Scientist: The target is UPF0102 protein VCB98_03360: MSRERGKAAETFAEQWLAQKGLQPLERNLHLAGAELDLVMLDGDTVVFVEVRHRQQDDYGDGIETVSRRKRRLMARAAECFMATRGPDRDGRFDLIAIDGSLESPRIDWLPDAFDLDDI

The starting nanobody, numbered sequentially along its chain, is: QVQLQESGGGLVQAGGSLRLSCAASGSTSSILIMGWYRQAPGKEREFVAGILGDSITLYADSVKGRFTISRDNDTVYLQMNSLKPEDTAVYYCAAFLYRKSLSEKRIIYWGQGTQVTVSS

This is the structural model for those sequences.
């Protein structure tokens, strides 16, 4: 995936979620062999956000494009992060799907998009 | 139920070494992460080191290069080298159970703690 286009989409998603009341914690966190796009706080809950930016027609669901292997790596990274920064906190995975240009996007926000048992 | 037994704490001169051990017993098959936290008087508990499974290790920046965590089955070890007075704290072993979802309450078992004192 293009690193430059991915950064723009992540910046957009972070700002969009911040307007919804989430607080930024980390971006592009590398941990346990995986990269977490965004890490944010929703109150006391740590939110790990996967950002997808789609500019062409894609008849598949954005969730269906996050592979089982990637979800497994994200889960390991998330558990490691929470052990270091907030062992007593709740966590969740969210998906932000951005369709179209970042100037006129369509945003789908799927809170709690993955469970560890779905891996 | 999981029980954790720490050992190996004590008094040491700055620059010295200590090796902590933590043996887990009981229903240990669900343990995902074992690790060490420490708490100095009047301060909040802080993460020191952790191990996921038997190979993925994590360290606080303040101990990287000086401390090494390892795990043999249900016993975790913390080798602490080049100790500094700032490392003085009660060290707690912790065991984090596997959970089906990050939104489920995490179950954490704690040891009773072992004192580490580093004199200058």
């Amino acid at each position: 995936m293009s690193r430059e286009r991915g950064k723009a989409a992540e910046t957009f998603a972070e700002q969009w979620l911040a307007q919804k009341g989430l607080q930024p914690l980390e971006r592009n966190l590398h941990l346990a062999g995986a990269e977490l796009d965004l890490v944010m706080l929703d109150g006391d809950t740590v939110v790990f956000v996967e950002v997808r930016h789609r500019q062409q027609d894609d008849y598949g669901d954005g969730i269906e494009t996050v592979s089982r292997r990637k979800r497994r790596l994200m889960a390991r990274a998330a558990e490691c992060f929470m052990a270091t920064r907030g062992p007593d906190r709740d966590g969740r995975f969210d998906l932000i799907a951005i369709d179209g240009s970042l100037e006129s996007p369509r945003i789908d926000w799927l809170p709690d998009a993955f469970d560890l048992d779905d891996i | 139920q999981v029980q954790l037994q720490e050992s190996g704490g004590g008094l040491v001169q700055a620059g010295g070494s200590l090796r902590l051990s933590c043996a887990a017993s009981g229903s240990t098959s669900s343990i995902l992460i074992m690790g060490w936290y420490r708490q100095a008087p009047g301060k909040e508990r802080e993460f020191v080191a952790g191990i996921l499974g038997d190979s993925i290790t994590l360290y606080a920046d303040s101990v990287k290069g000086r401390f090494t965590i390892s795990r043999d089955n249900d016993t975790v070890y913390l080798q602490m080298n080049s100790l500094k007075p700032e490392d003085t704290a009660v060290y707690y072993c912790a065991a984090f159970l596997y959970r089906k979802s990050l939104s489920e309450k995490r179950i954490i078992y704690w040891g009773q703690g072992t004192q580490v004192t580093v004199s200058s």

Colleague: All structures and binding outcomes here are computational estimates, and none has been measured.

Scientist: What does S103→R/I108→Q do in the binder's CDR3?

Colleague: Predicted binding is improved. R103 keeps the serine's backbone hydrogen bond to target G91 and adds a salt bridge to D112, despite lying near the positive R92. Where I108 rested against target P87, Q108 hydrogen-bonds to D88. Both mutations suit this acidic surface, and either could be responsible. This becomes the current lead.

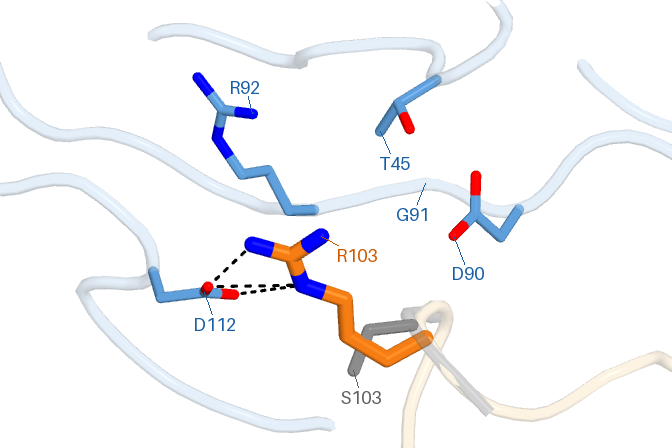
S103→R near target D90, G91, R92 and D112, with the old side chain gray, the new one orange and target residues blue. Throughout, dashed lines are the polar contacts of just the one model drawn; the text counts only contacts that most of the models share.

Scientist: And R99→Y/S101→G, in the same loop?

Colleague: Predicted affinity falls sharply. R99 formed a salt bridge with target E79, and S101 a hydrogen bond with D115. The replacements cannot reproduce those bonds, but the modelled complex is too uncertain to show their contacts.

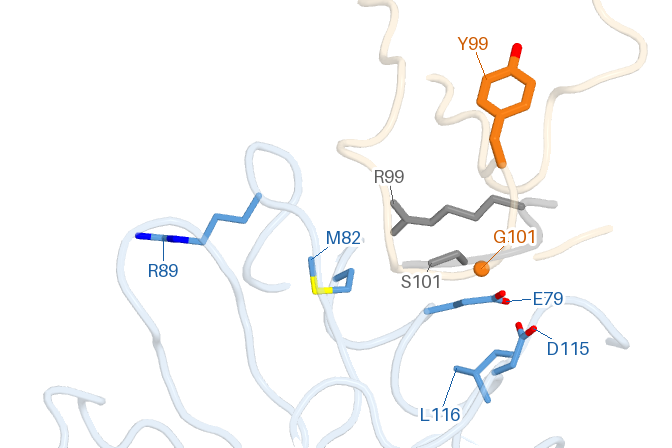
R99→Y/S101→G with target E79, D115 and L116.

Scientist: How does K100→R/R106→Q fare?

Colleague: It ranks higher and becomes the current lead. The backbone hydrogen bond from position 100 shifts from target L116 to D117, while Q106 gives up the arginine's bonds to E79. Binder L102 and Q108 gain hydrogen bonds to target D115 and P87, respectively, so the loop may sit more favorably.

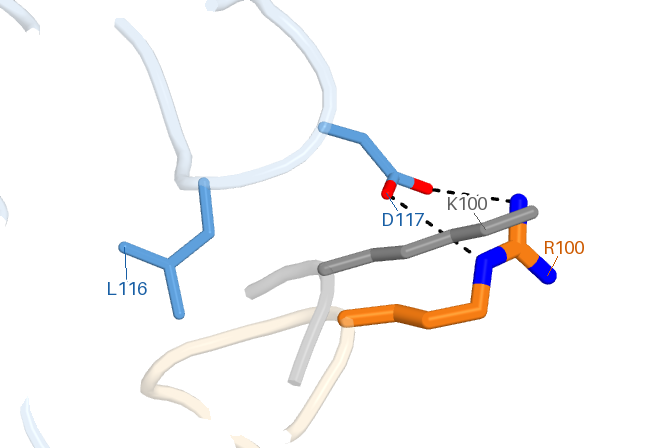
K100→R beside target L116 and D117.

Scientist: What if we revert only position 100, with R100→K?

Colleague: Predicted binding is essentially unchanged, so R100 stays. Either residue makes the backbone bond to target D117, which suggests that R106→Q supplied the previous gain.

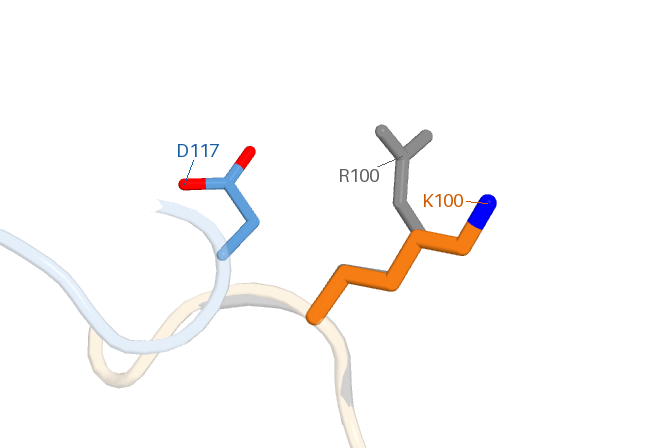
R100→K beside target D117.

Scientist: What about I33→W in CDR1?

Colleague: That is predicted to boost binding, and it joins the current lead. Isoleucine touched A83 on a target helix, whereas tryptophan spans A83 and T84, probably covering these small residues better. Binder R103 also gains a salt bridge to target D90.

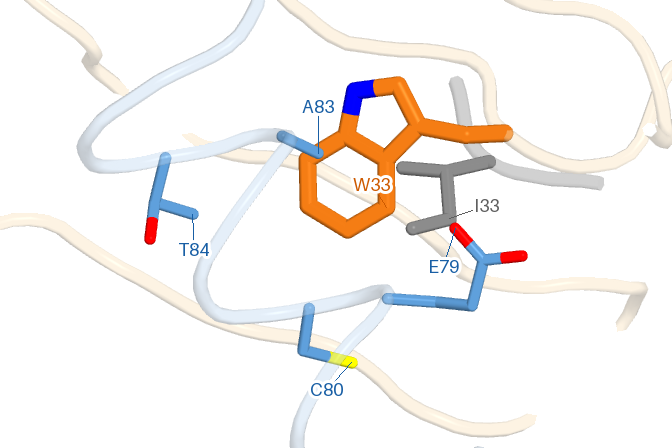
I33→W with target E79, C80, A83 and T84.

Scientist: Back in CDR3, what does L102→N do?

Colleague: It ranks far lower. Leucine nestled against target F48, G91, F93 and L116. Asparagine loses F48 and G91, and both it and binder R103 lose their backbone bonds to G91. A polar amide seems poorly suited to this hydrophobic pocket.

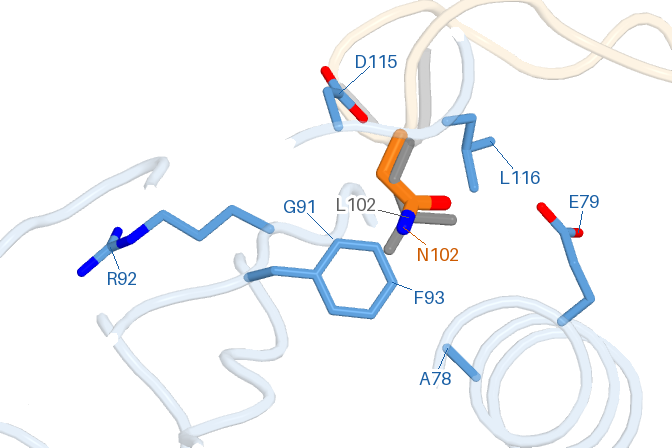
L102→N among target G91, F93, D115 and L116.

Scientist: And W33→I/Q108→F?

Colleague: Predicted binding is reduced. I33 touches target E79, C80 and A83 but misses T84. F108 lies against target P87 and D88 without glutamine's hydrogen bonds. Undoing the helpful tryptophan could explain the loss, leaving phenylalanine's effect uncertain.

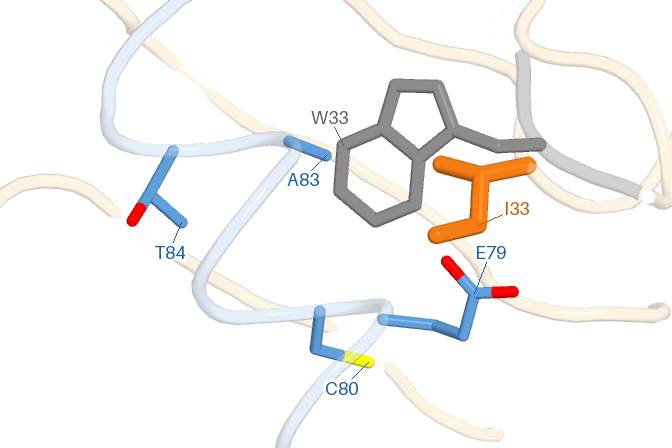
W33→I with target E79, C80, A83 and T84.

Scientist: What happens with L32→P/L102→A?

Colleague: The pair is predicted to diminish binding greatly. In CDR1, proline loses leucine's contact with target E79. A102 touches target R92 but leaves F48, F93 and L116, and the backbone bonds to G91 disappear. Alanine is probably too small for the pocket, though proline may share the blame.

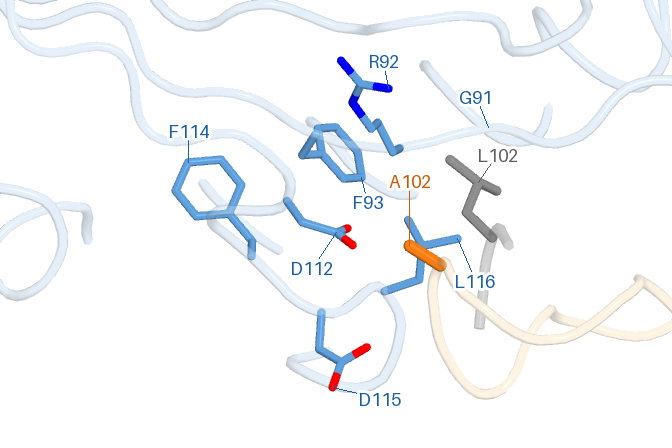
L102→A near target G91, R92, F93 and L116.

Scientist: How about L52→Y in CDR2?

Colleague: Predicted affinity holds about steady, and the current lead keeps leucine. Both side chains rest on target R76 and C80, so the ring seems to add little. Binder R103 loses its salt bridge to target D90, suggesting that bond is dispensable.

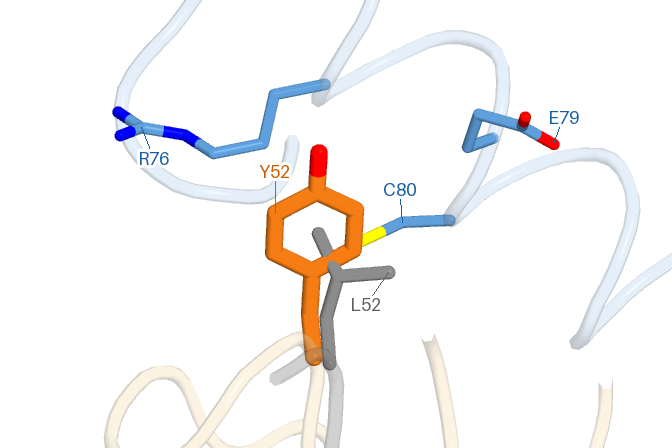
L52→Y with target R76, E79 and C80.

Scientist: What comes of I56→E/L102→F?

Colleague: Predicted affinity falls. In CDR2, E56 keeps isoleucine's contact with target A32 but loses R76. F102 stays in the pocket and also reaches target A78 and E79, yet binder R103 loses its backbone bond to G91. The larger ring may displace its neighbor, but either mutation could be the cause.

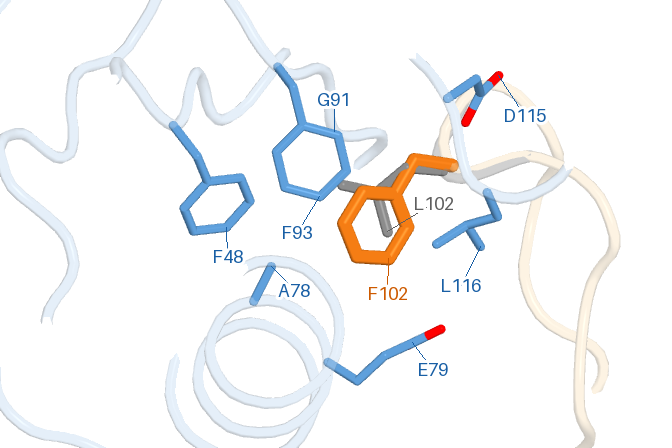
L102→F among target F48, A78, E79, G91, F93 and L116.

Scientist: And F96→W, near the start of CDR3?

Colleague: That step ranks lower. Phenylalanine sat against target A83 and P87, which tryptophan only grazes. The bulkier ring may be harder to seat here.

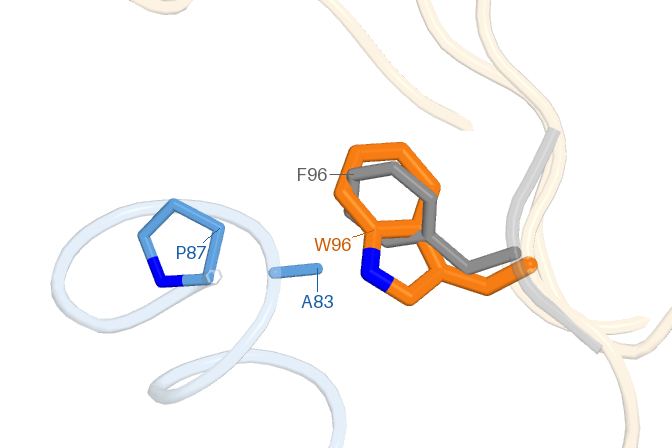
F96→W beside target A83 and P87.

Scientist: What does S101→V/Q108→V give?

Colleague: A large drop in predicted affinity. V101 touches target D115 but has no hydroxyl to bond with it. V108 loses glutamine's hydrogen bonds to target P87 and D88 and finds no lasting contact. Both sites appear to favor polar partners, though their effects cannot be separated.

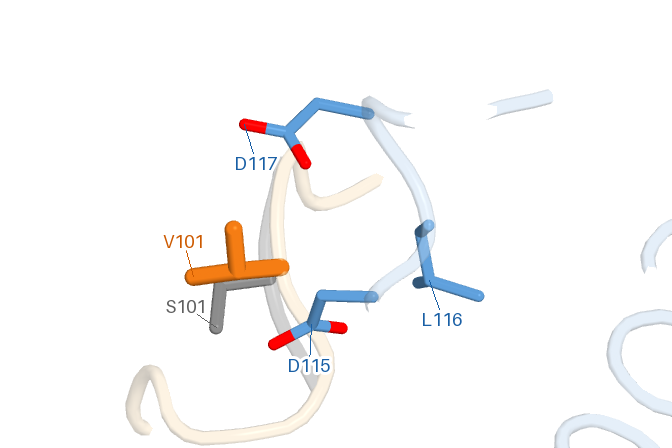
S101→V with target D115, L116 and D117.

Scientist: How does F96→W/L102→H compare with the current lead?

Colleague: Predicted binding is greatly reduced. W96 now contacts target M82, A83 and P87. H102 hydrogen-bonds to target D112 and D115 but loses F48, F93 and the backbone bond to G91. Since W96 alone cost less, histidine probably adds to the damage, its polar bonds failing to replace leucine's packing.

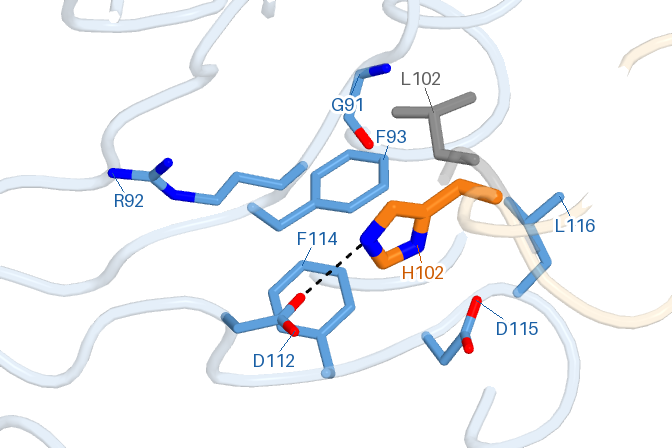
L102→H near target G91, R92, F93, D112 and D115.

Scientist: And L58→N/F96→M?

Colleague: Predicted binding is about the same, so neither mutation is kept. In CDR2, N58 retains target C80 but loses L31. Flexible methionine covers target A83 and P87 as phenylalanine did, and binder framework residue Y37 gains a hydrogen bond to T84's backbone. Small gains and losses may cancel.

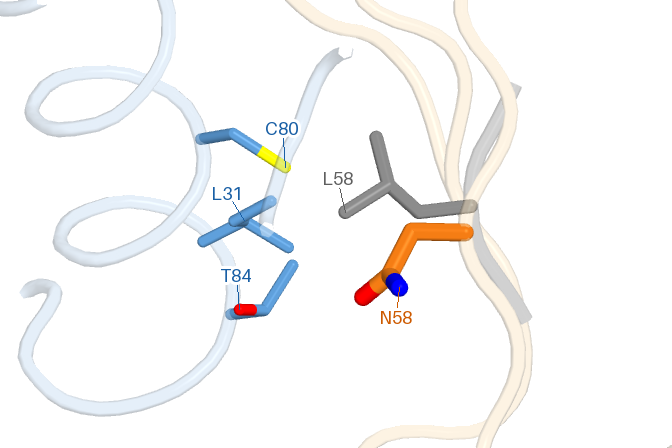
L58→N with target L31, C80 and T84.

Scientist: What about W33→L?

Colleague: It is predicted to diminish binding. Like isoleucine, leucine touches target A83 without reaching T84, which supports a need for tryptophan's breadth. Binder R103 also loses its backbone bond to target G91.

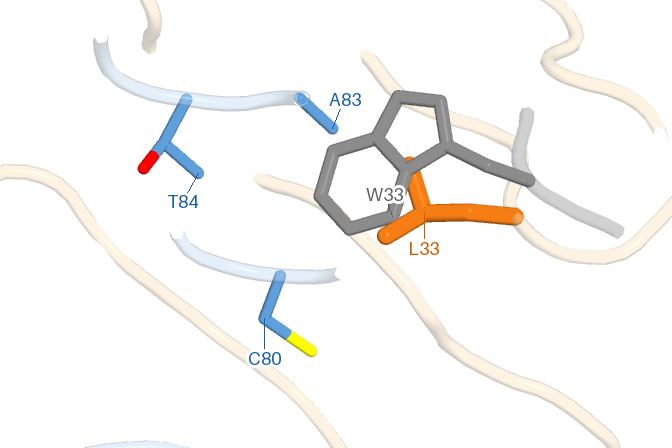
W33→L with target C80, A83 and T84.

Scientist: Where does L52→F/S101→G land?

Colleague: It ranks lower. F52 keeps target R76 and C80 and adds E79. G101 loses serine's hydrogen bond to target D115, and binder L102 loses its own bond to that residue. Tyrosine was tolerated at 52, so glycine is the likelier cause.

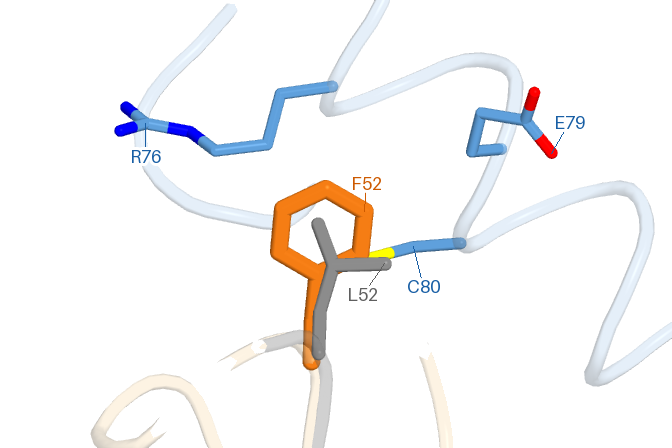
L52→F with target R76, E79 and C80.

Scientist: And S101→D/L102→F?

Colleague: Predicted affinity falls steeply. D101 replaces serine's hydrogen bond with a negative charge next to target D115, which is probably repulsive. F102 retains the pocket's hydrophobic contacts, but the backbone bonds from both it and R103 to target G91 are gone. Both mutations may contribute.

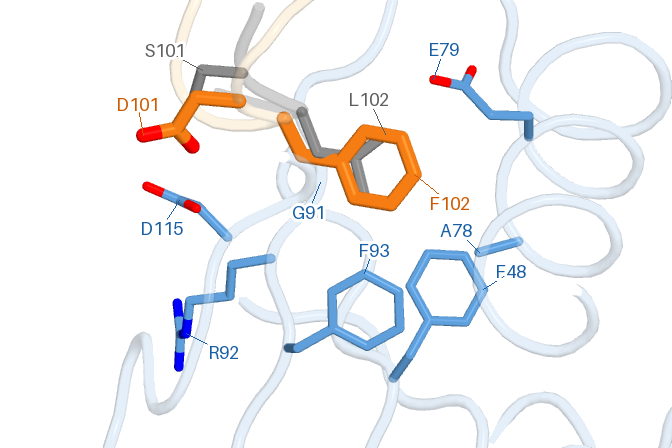
S101→D/L102→F with target F48, G91, F93 and D115.

Scientist: Which design is best overall?

Colleague: The one carrying I33→W/K100→R/S103→R/R106→Q/I108→Q. It ranks far higher than the start, and its interface is predicted with confidence: QVQLQESGGGLVQAGGSLRLSCAASGSTSSILWMGWYRQAPGKEREFVAGILGDSITLYADSVKGRFTISRDNDTVYLQMNSLKPEDTAVYYCAAFLYRRSLREKQIQYWGQGTQVTVSS

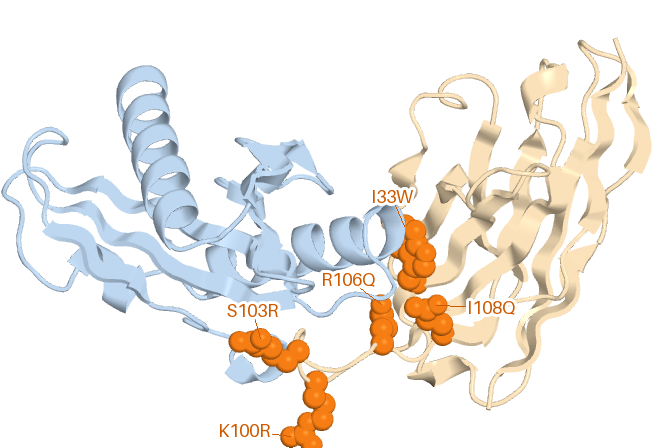
The final complex, with the target pale blue, the binder pale orange and side chains that differ from the start as orange spheres.

Scientist: So what does this target want from a binder?

Colleague: The predictions favor a CDR3 that places leucine at 102 against target F48, F93 and L116, with backbone bonds from 102 and 103 to G91. Around it, they favor polar partners for the target's acidic residues: R99 for E79, S101 for D115, R103 for D112 and Q108 for D88, although these mutations were tested only in pairs. Position 100 takes arginine or lysine, and 106 appears to prefer glutamine to arginine.

Against the target helix bearing A83 and T84, they favor tryptophan at 33, with phenylalanine or perhaps methionine at 96, while 52 accepts leucine or tyrosine. They argue against smaller aliphatic residues at 33, tryptophan at 96, losing the serine at 101, and polar or tiny residues at 102, where phenylalanine is also doubtful.